Designing a minibinder against an FMN dependent NADH:quinone oxidoreductase

The target is an FMN dependent NADH:quinone oxidoreductase from Pseudomonadota.

Target sequence: MKILHLDSSINHEFSVTRQLSAEIVRQLVATGQEHQLTYRDLVKDEISHLTGEIASGFRPVSGWPIAKARLASEQQVSDALVSEFLESEVIVLGAPMYNFSVSSQLKAWMDRIAQPGKTFSYTPTGPVGLAGGKKVIIASARGGFYAGTGLEDMDFQEQFLRKFLGFLGISCVEFIRAEGVSKGEDVKHREISRALSLIPQAITAISAAGE

Starting minibinder sequence: GELVDVRVRLPDETIEVRVPAVRPPDPSKRVFYYLRVRSSDGALYLIRVEYTLEPDGTVSASGTAELLAR

Predicted starting complex, target first:
């Protein structure tokens, strides 16, 4: 199985999502016979912000050369990110909440892989995702509590991730969530333990969705 | 695909595993290969091979093992 593992937490040593994503990968690769895994740390090896010049390269005019070496380098980055995304069967994504949404480093990755004609296409009846059949497990973390609290409308992180992946044609998305990680060590440890206990079910769910 | 042999040390023996020849496109992209192997005494190990792009442009592969079951 081909796996893409992404981390996007700006915290390294004490990152909840790095801990959760690593354990998801460990349990995932312990199943089945053989796996190939590509790892990318979106914080250690940051992707440049999307610019107008970079975005123009997503729709190159046929027969027009790439004029600048810097732009050619950024297009190589974008092509590599799309290629590794499209080659993967399963994605394990560490996605902490920052200011109600995804980290800016994760957003930079999202902006590079959403490309017309590669990961989605416009049709006469609306957009169609081209990345269908992929399965995603998201290690999600937040400082406060949102799920089941009446504050769910403030969670632009998990809603955005689900909608973004859905736009690319990915419907099999499982969240491994730890909440309240800023509410003291007892709460944090309880939430991490609960999240860890749900990992086997998430792996089973993505395996069943391929059937 | 091209295959390479990787030596992996277990507690009681050294084994060779045959894995695909994979080239990381640059040093920042970490690439791994995982396979399950039974040792001669029947213990099940998860083998983790990491591919490294060396400064001279060659690729090396090194493996570690984790016990899954006896």
């Amino acid at each position: 199985m081909k796996i893409l593992h992404l981390d996007s937490s700006i915290n390294h040593e004490f990152s909840v999502t790095r801990q959760l994503s690593a354990e998801i990968v460990r349990q995932l690769v312990a199943t089945g016979q053989e796996h190939q895994l590509t790892y990318r740390d979106l914080v250690k090896d940051e992707i440049s912000h999307l610019t107008g010049e970079i975005a123009s390269g997503f729709r190159p005019v046929s027969g027009w050369p790439i004029a600048k070496a810097r732009l050619a380098s950024e297009q190589q980055v974008s092509d590599a990110l799309v290629s590794e995304f499209l080659e993967s069967e399963v994605i394990v994504l560490g996605a902490p909440m920052y200011n109600f949404s995804v980290s800016s480093q994760l957003k930079a990755w999202m902006d590079r892989i959403a490309q017309p004609g590669k990961t989605f296409s416009y049709t006469p009846t609306g957009p169609v995702g081209l990345a269908g059949g992929k399965k995603v497990i998201i290690a999600s973390a937040r400082g406060g509590f949102y799920a089941g609290t009446g504050l769910e409308d403030m969670d632009f992180q998990e809603q955005f991730l689900r909608k973004f992946l859905g736009f690319l044609g990915i419907s099999c998305v499982e969240f491994i969530r730890a909440e309240g990680v800023s509410k003291g060590e007892d709460v944090k440890h309880r939430e991490i333990s609960r999240a860890l206990s749900l990992i086997p079910q998430a792996i089973t769910a993505i395996s069943a969705a391929g059937e | 695909g091209e295959l390479v042999d990787v030596r992996v040390r277990l507690p009681d023996e050294t084994i060779e595993v045959r894995v695909p020849a994979v080239r990381p496109p640059d040093p920042s992209k970490r690439v791994f290969y995982y396979l399950r192997v039974r040792s001669s005494d029947g213990a099940l190990y998860l083998i983790r091979v990491e591919y490294t792009l060396e400064p001279d442009g060659t690729v090396s592969a090194s493996g570690t093992a984790e016990l899954l079951a006896r």

Every structure and binding outcome described here is a computational prediction, not a measurement.

What does P25E do in a loop of the binder? It is predicted to impair binding severely, so the starting sequence remains the working design, on which the next round builds. P25 has no consistent contact with the target, yet with glutamate the binder can no longer be placed reliably. Contacts do not explain this, though proline's rigid ring may help shape the loop.

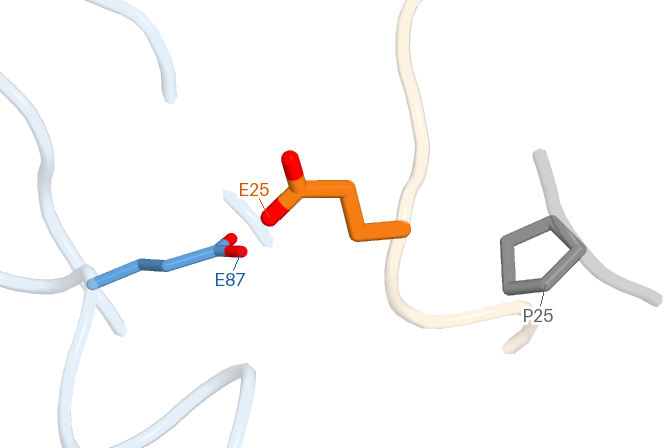
P25E overlaid on the working design's pose near target E87, with the old side chain in gray, the new one in orange and the target in blue. Dashes in these pictures mark polar contacts in a single prediction; a bond that most other predictions lack is treated as absent in the text.

How does Y34Q fare in the binder's third strand? It comes out far behind in the prediction. Y34 rests against target V29, H35 and L37, while its backbone hydrogen bonds to that of H35. The glutamine variant finds no convincing binding position. Glutamine could make the same backbone bond, so the missing aromatic ring is the likely cause.

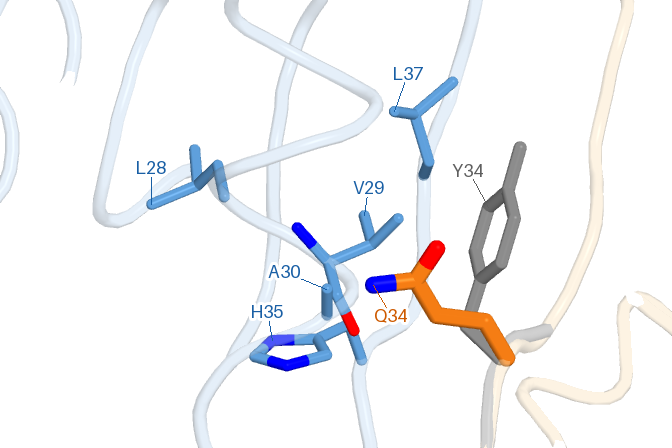
Y34Q overlaid on the working design's pose, with target V29, H35 and L37 nearby.

And Y33I, one position earlier? This variant is predicted to bind more weakly and is set aside. Binder Y33 lies against target E34 and Q36 and hydrogen bonds to E34. Isoleucine still touches both but has no hydroxyl group, which suggests that the lost hydrogen bond matters.

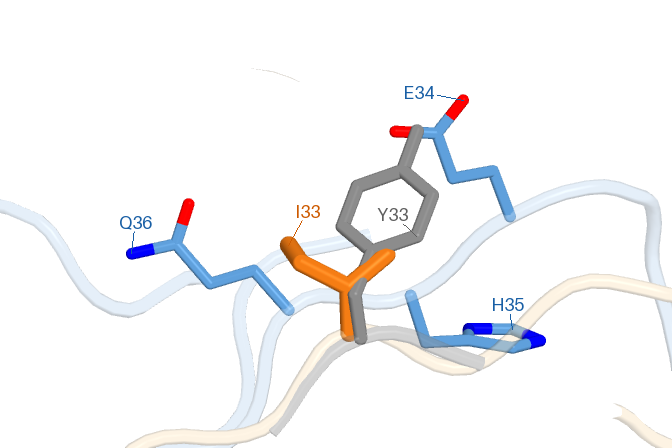
Y33I beside target E34, H35 and Q36.

What happens with R36Y, further along that strand? The substitution is predicted to be strongly deleterious. Binder R36 hydrogen bonds to the backbone of G32 in a target loop, and its own backbone pairs with target Q33. With tyrosine, the arrangement of the complex becomes uncertain. Arginine's long, flexible side chain may reach the loop in a way that a stiff ring cannot.

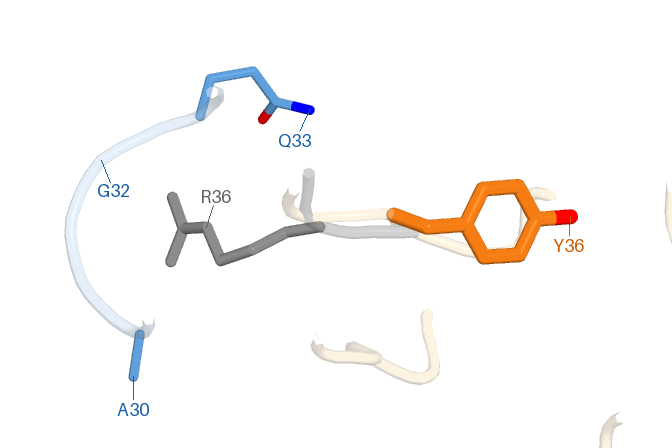
R36Y overlaid on the working design's pose, near target A30, G32 and Q33.

What about E66K, a charge reversal in the binder's fifth strand? It falls well behind in the prediction. E66 only grazes R26 on a target helix, but their charges are complementary. Lysine puts a positive charge beside that arginine, and repulsion probably accounts for the loss.

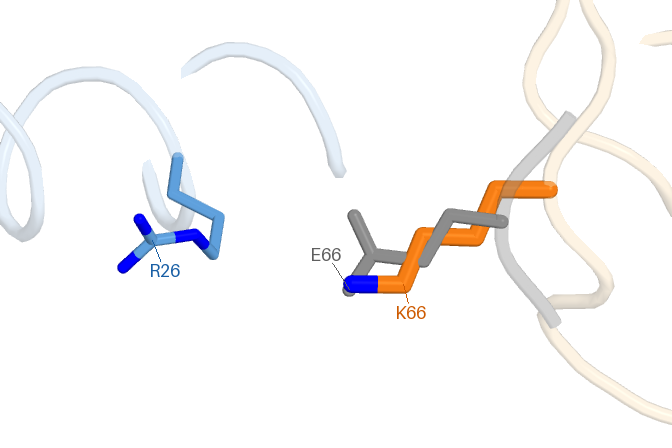
E66K next to target R26.

How does the binder's fourth strand respond to L46E? Binding is predicted to weaken, so leucine stays. L46 sits against V29 on the target helix, whereas glutamate hardly reaches it. Binder Y34 also loses its packing against target H35, although binder R36 gains a hydrogen bond to the backbone of target A30. A charged group seems a poor partner for the hydrophobic valine.

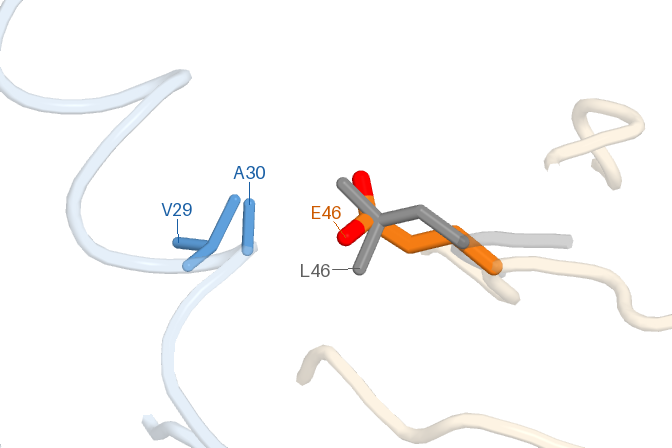
L46E facing target V29 and A30.

What does the much smaller side chain of R36A do? It is predicted to impair binding greatly. Alanine has no side-chain donor for the backbone of target G32, and the variant has no dependable placement. Since a large ring and a small methyl group both fare badly, arginine's reach and hydrogen bonding probably matter more than size alone.

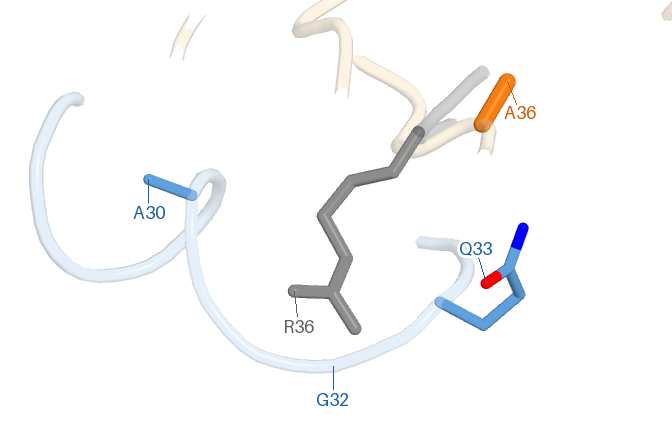
R36A overlaid on the working design's pose, with target A30, G32 and Q33.

Where does F32V leave the binder? It comes out behind in the prediction. F32, in the third strand, both pairs with the backbone of target L37 and packs against that residue. Valine keeps the backbone bond but loses the packing, and the binder shifts. Although valine generally suits strands, it appears too short here.

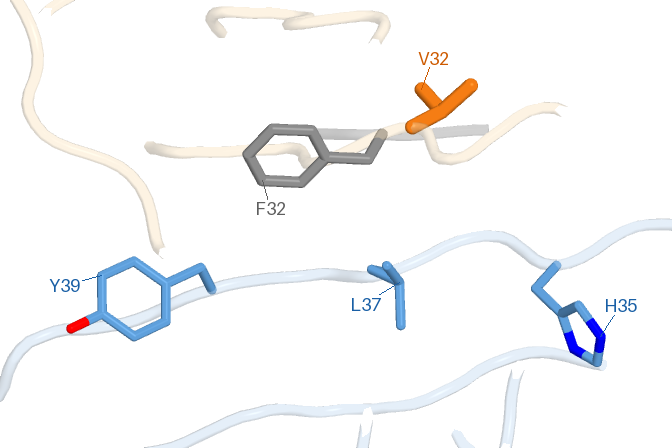
F32V among target H35, L37 and Y39.

And F32D at the same position? This variant is predicted to bind far more weakly, and the working design is still the starting sequence. Where phenylalanine covers target L37, aspartate yields no trustworthy pose. It is short and also charged, so it plausibly adds the cost of burying a carboxylate to the loss of hydrophobic contact.

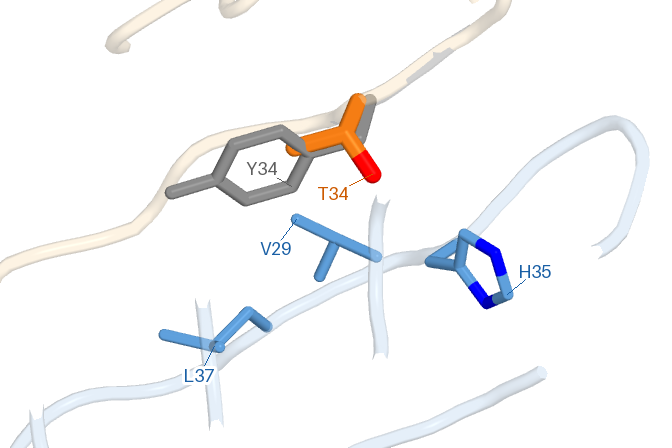
Y34T overlaid on the working design's pose, with target V29, H35 and L37.

That image belongs to the round that falls between F32V and F32D: how does Y34T fare? It is predicted to be highly deleterious. Threonine is much smaller than the tyrosine that spans target V29, H35 and L37, and the binder's position becomes unclear. Together with Y34Q, this points to a need for a broad side chain that a hydroxyl group alone cannot meet.

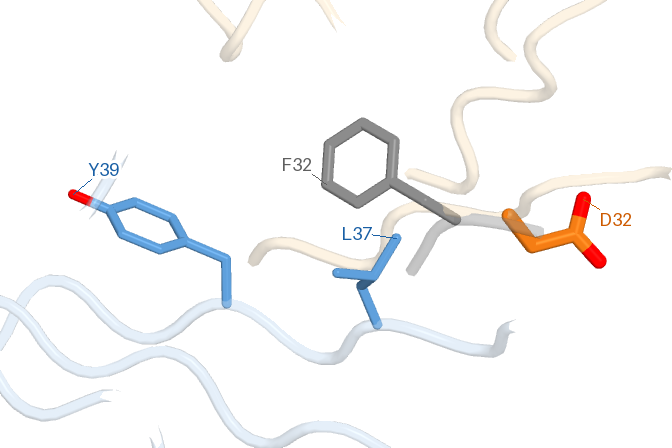
F32D overlaid on the working design's pose, near target L37 and Y39.

What follows from R48E, a charge reversal in the binder's fourth strand? It is predicted to improve binding greatly and enters the working design. Neither arginine nor glutamate makes a lasting contact with the target. Elsewhere, binder L35 now packs against target E34, while binder R36 loses its backbone pairing with target Q33. These contacts do not clearly explain so large a gain, which may arise indirectly through the binder's charge or the shape of its sheet.

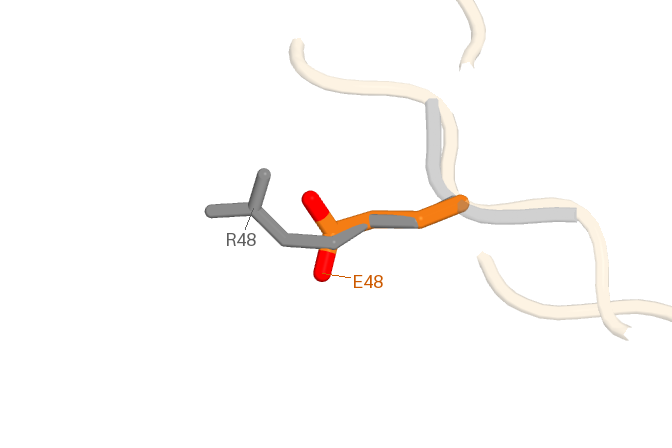
R48E, with no target residue close enough to be drawn.

With E48 in place, what does L46F do? It is predicted to be deleterious and is not kept. Binder L46 now touches both V29 and A30 of the target, while phenylalanine retains only V29. Binder R36 gains a hydrogen bond to the backbone of target A30, but the bulkier ring seems to fit the helix less well.

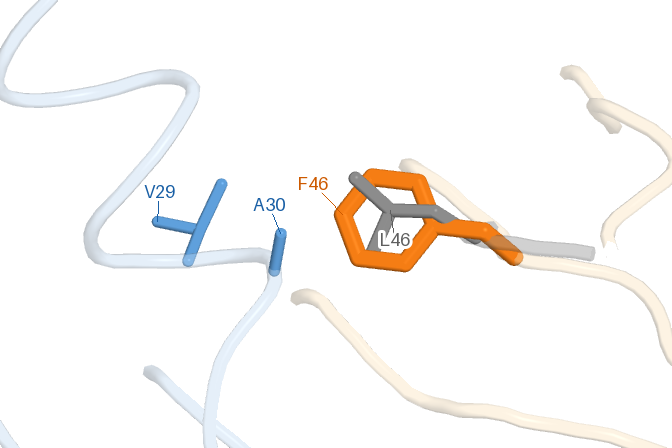
L46F against target V29 and A30.

How does K29R play out in a binder loop? It comes out ahead in the prediction and joins R48E in the working design. K29 touches target T38 and forms a salt bridge with target E84. Arginine instead packs against target R40 and forms a salt bridge with target D45. Both side chains lie near the positive charge of R40, so the gain may come from the new charge pairing and from the packing that arginine's flat guanidinium group allows.

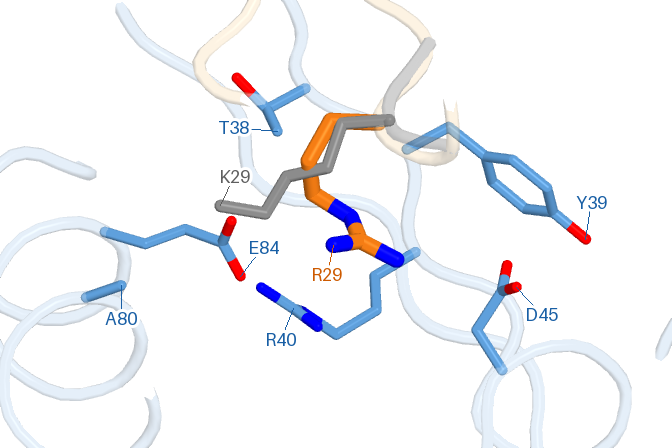
K29R with target T38, R40, D45 and E84 around it.

What about L46M, which brings a flexible hydrophobic side chain? The variant is predicted to bind more weakly, and leucine is retained. Methionine keeps the contact with target A30 but gives up V29. Binder R36 regains its backbone pairing with target Q33, while binder L35 loses its packing against target E34. Of the residues tried at position 46, leucine appears best shaped to cover V29 and A30 together.

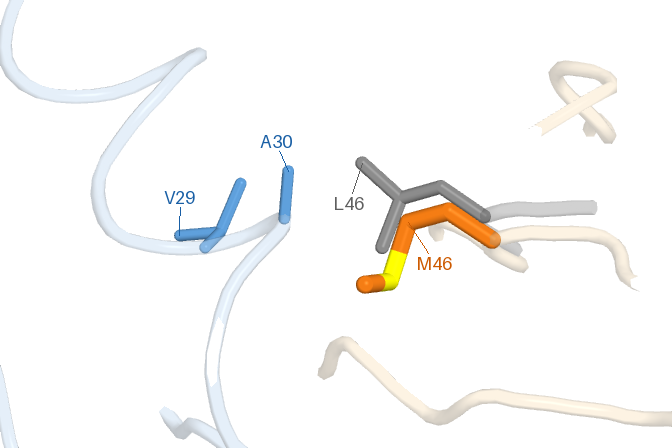
L46M beside target V29 and A30.

What does L35T do in the binder's third strand? It is predicted to be roughly neutral, and the working design keeps leucine. L35 packs against target E34, whereas threonine only brushes Q33 and E34. Binder Y33 loses packing against target H35 and Q36, and binder L46 against target A30, while binder R36 gains a hydrogen bond to the A30 backbone. These changes may offset one another, but the contacts alone do not settle it.

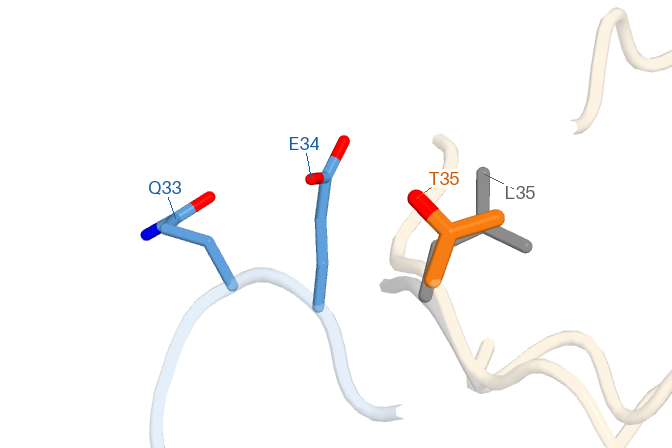
L35T near target Q33 and E34.

The best design overall is K29R+R48E, which has a confidently modelled interface and is predicted to bind far more tightly than the start.

Final sequence: GELVDVRVRLPDETIEVRVPAVRPPDPSRRVFYYLRVRSSDGALYLIEVEYTLEPDGTVSASGTAELLAR

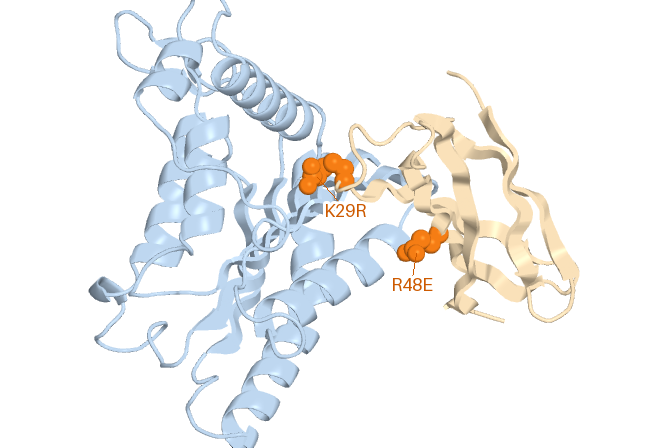
The final complex, with the target in pale blue, the binder in pale orange and the side chains of K29R+R48E as orange spheres.

The predictions favor a binder whose third strand pairs with a target strand, through backbone hydrogen bonds from binder R30, F32 and Y34 to target Y39, L37 and H35, respectively. Along that binder strand they favor aromatic rings at 32 and 34, a tyrosine at 33 to hydrogen bond with target E34, and an arginine at 36 to reach the backbone of target G32. Position 35 accepts either leucine or threonine.

Around this core, the predictions prefer binder L46 against target V29 and A30, binder R29 toward target D45, and binder E66, which forms a salt bridge with target R26 in the final model. They also prefer binder P25 and E48, even though neither has a steady partner on the target. They argue against shrinking the aromatic residues, replacing binder R36, putting acidic side chains at the hydrophobic positions 32 and 46, or facing target R26 with a positive charge.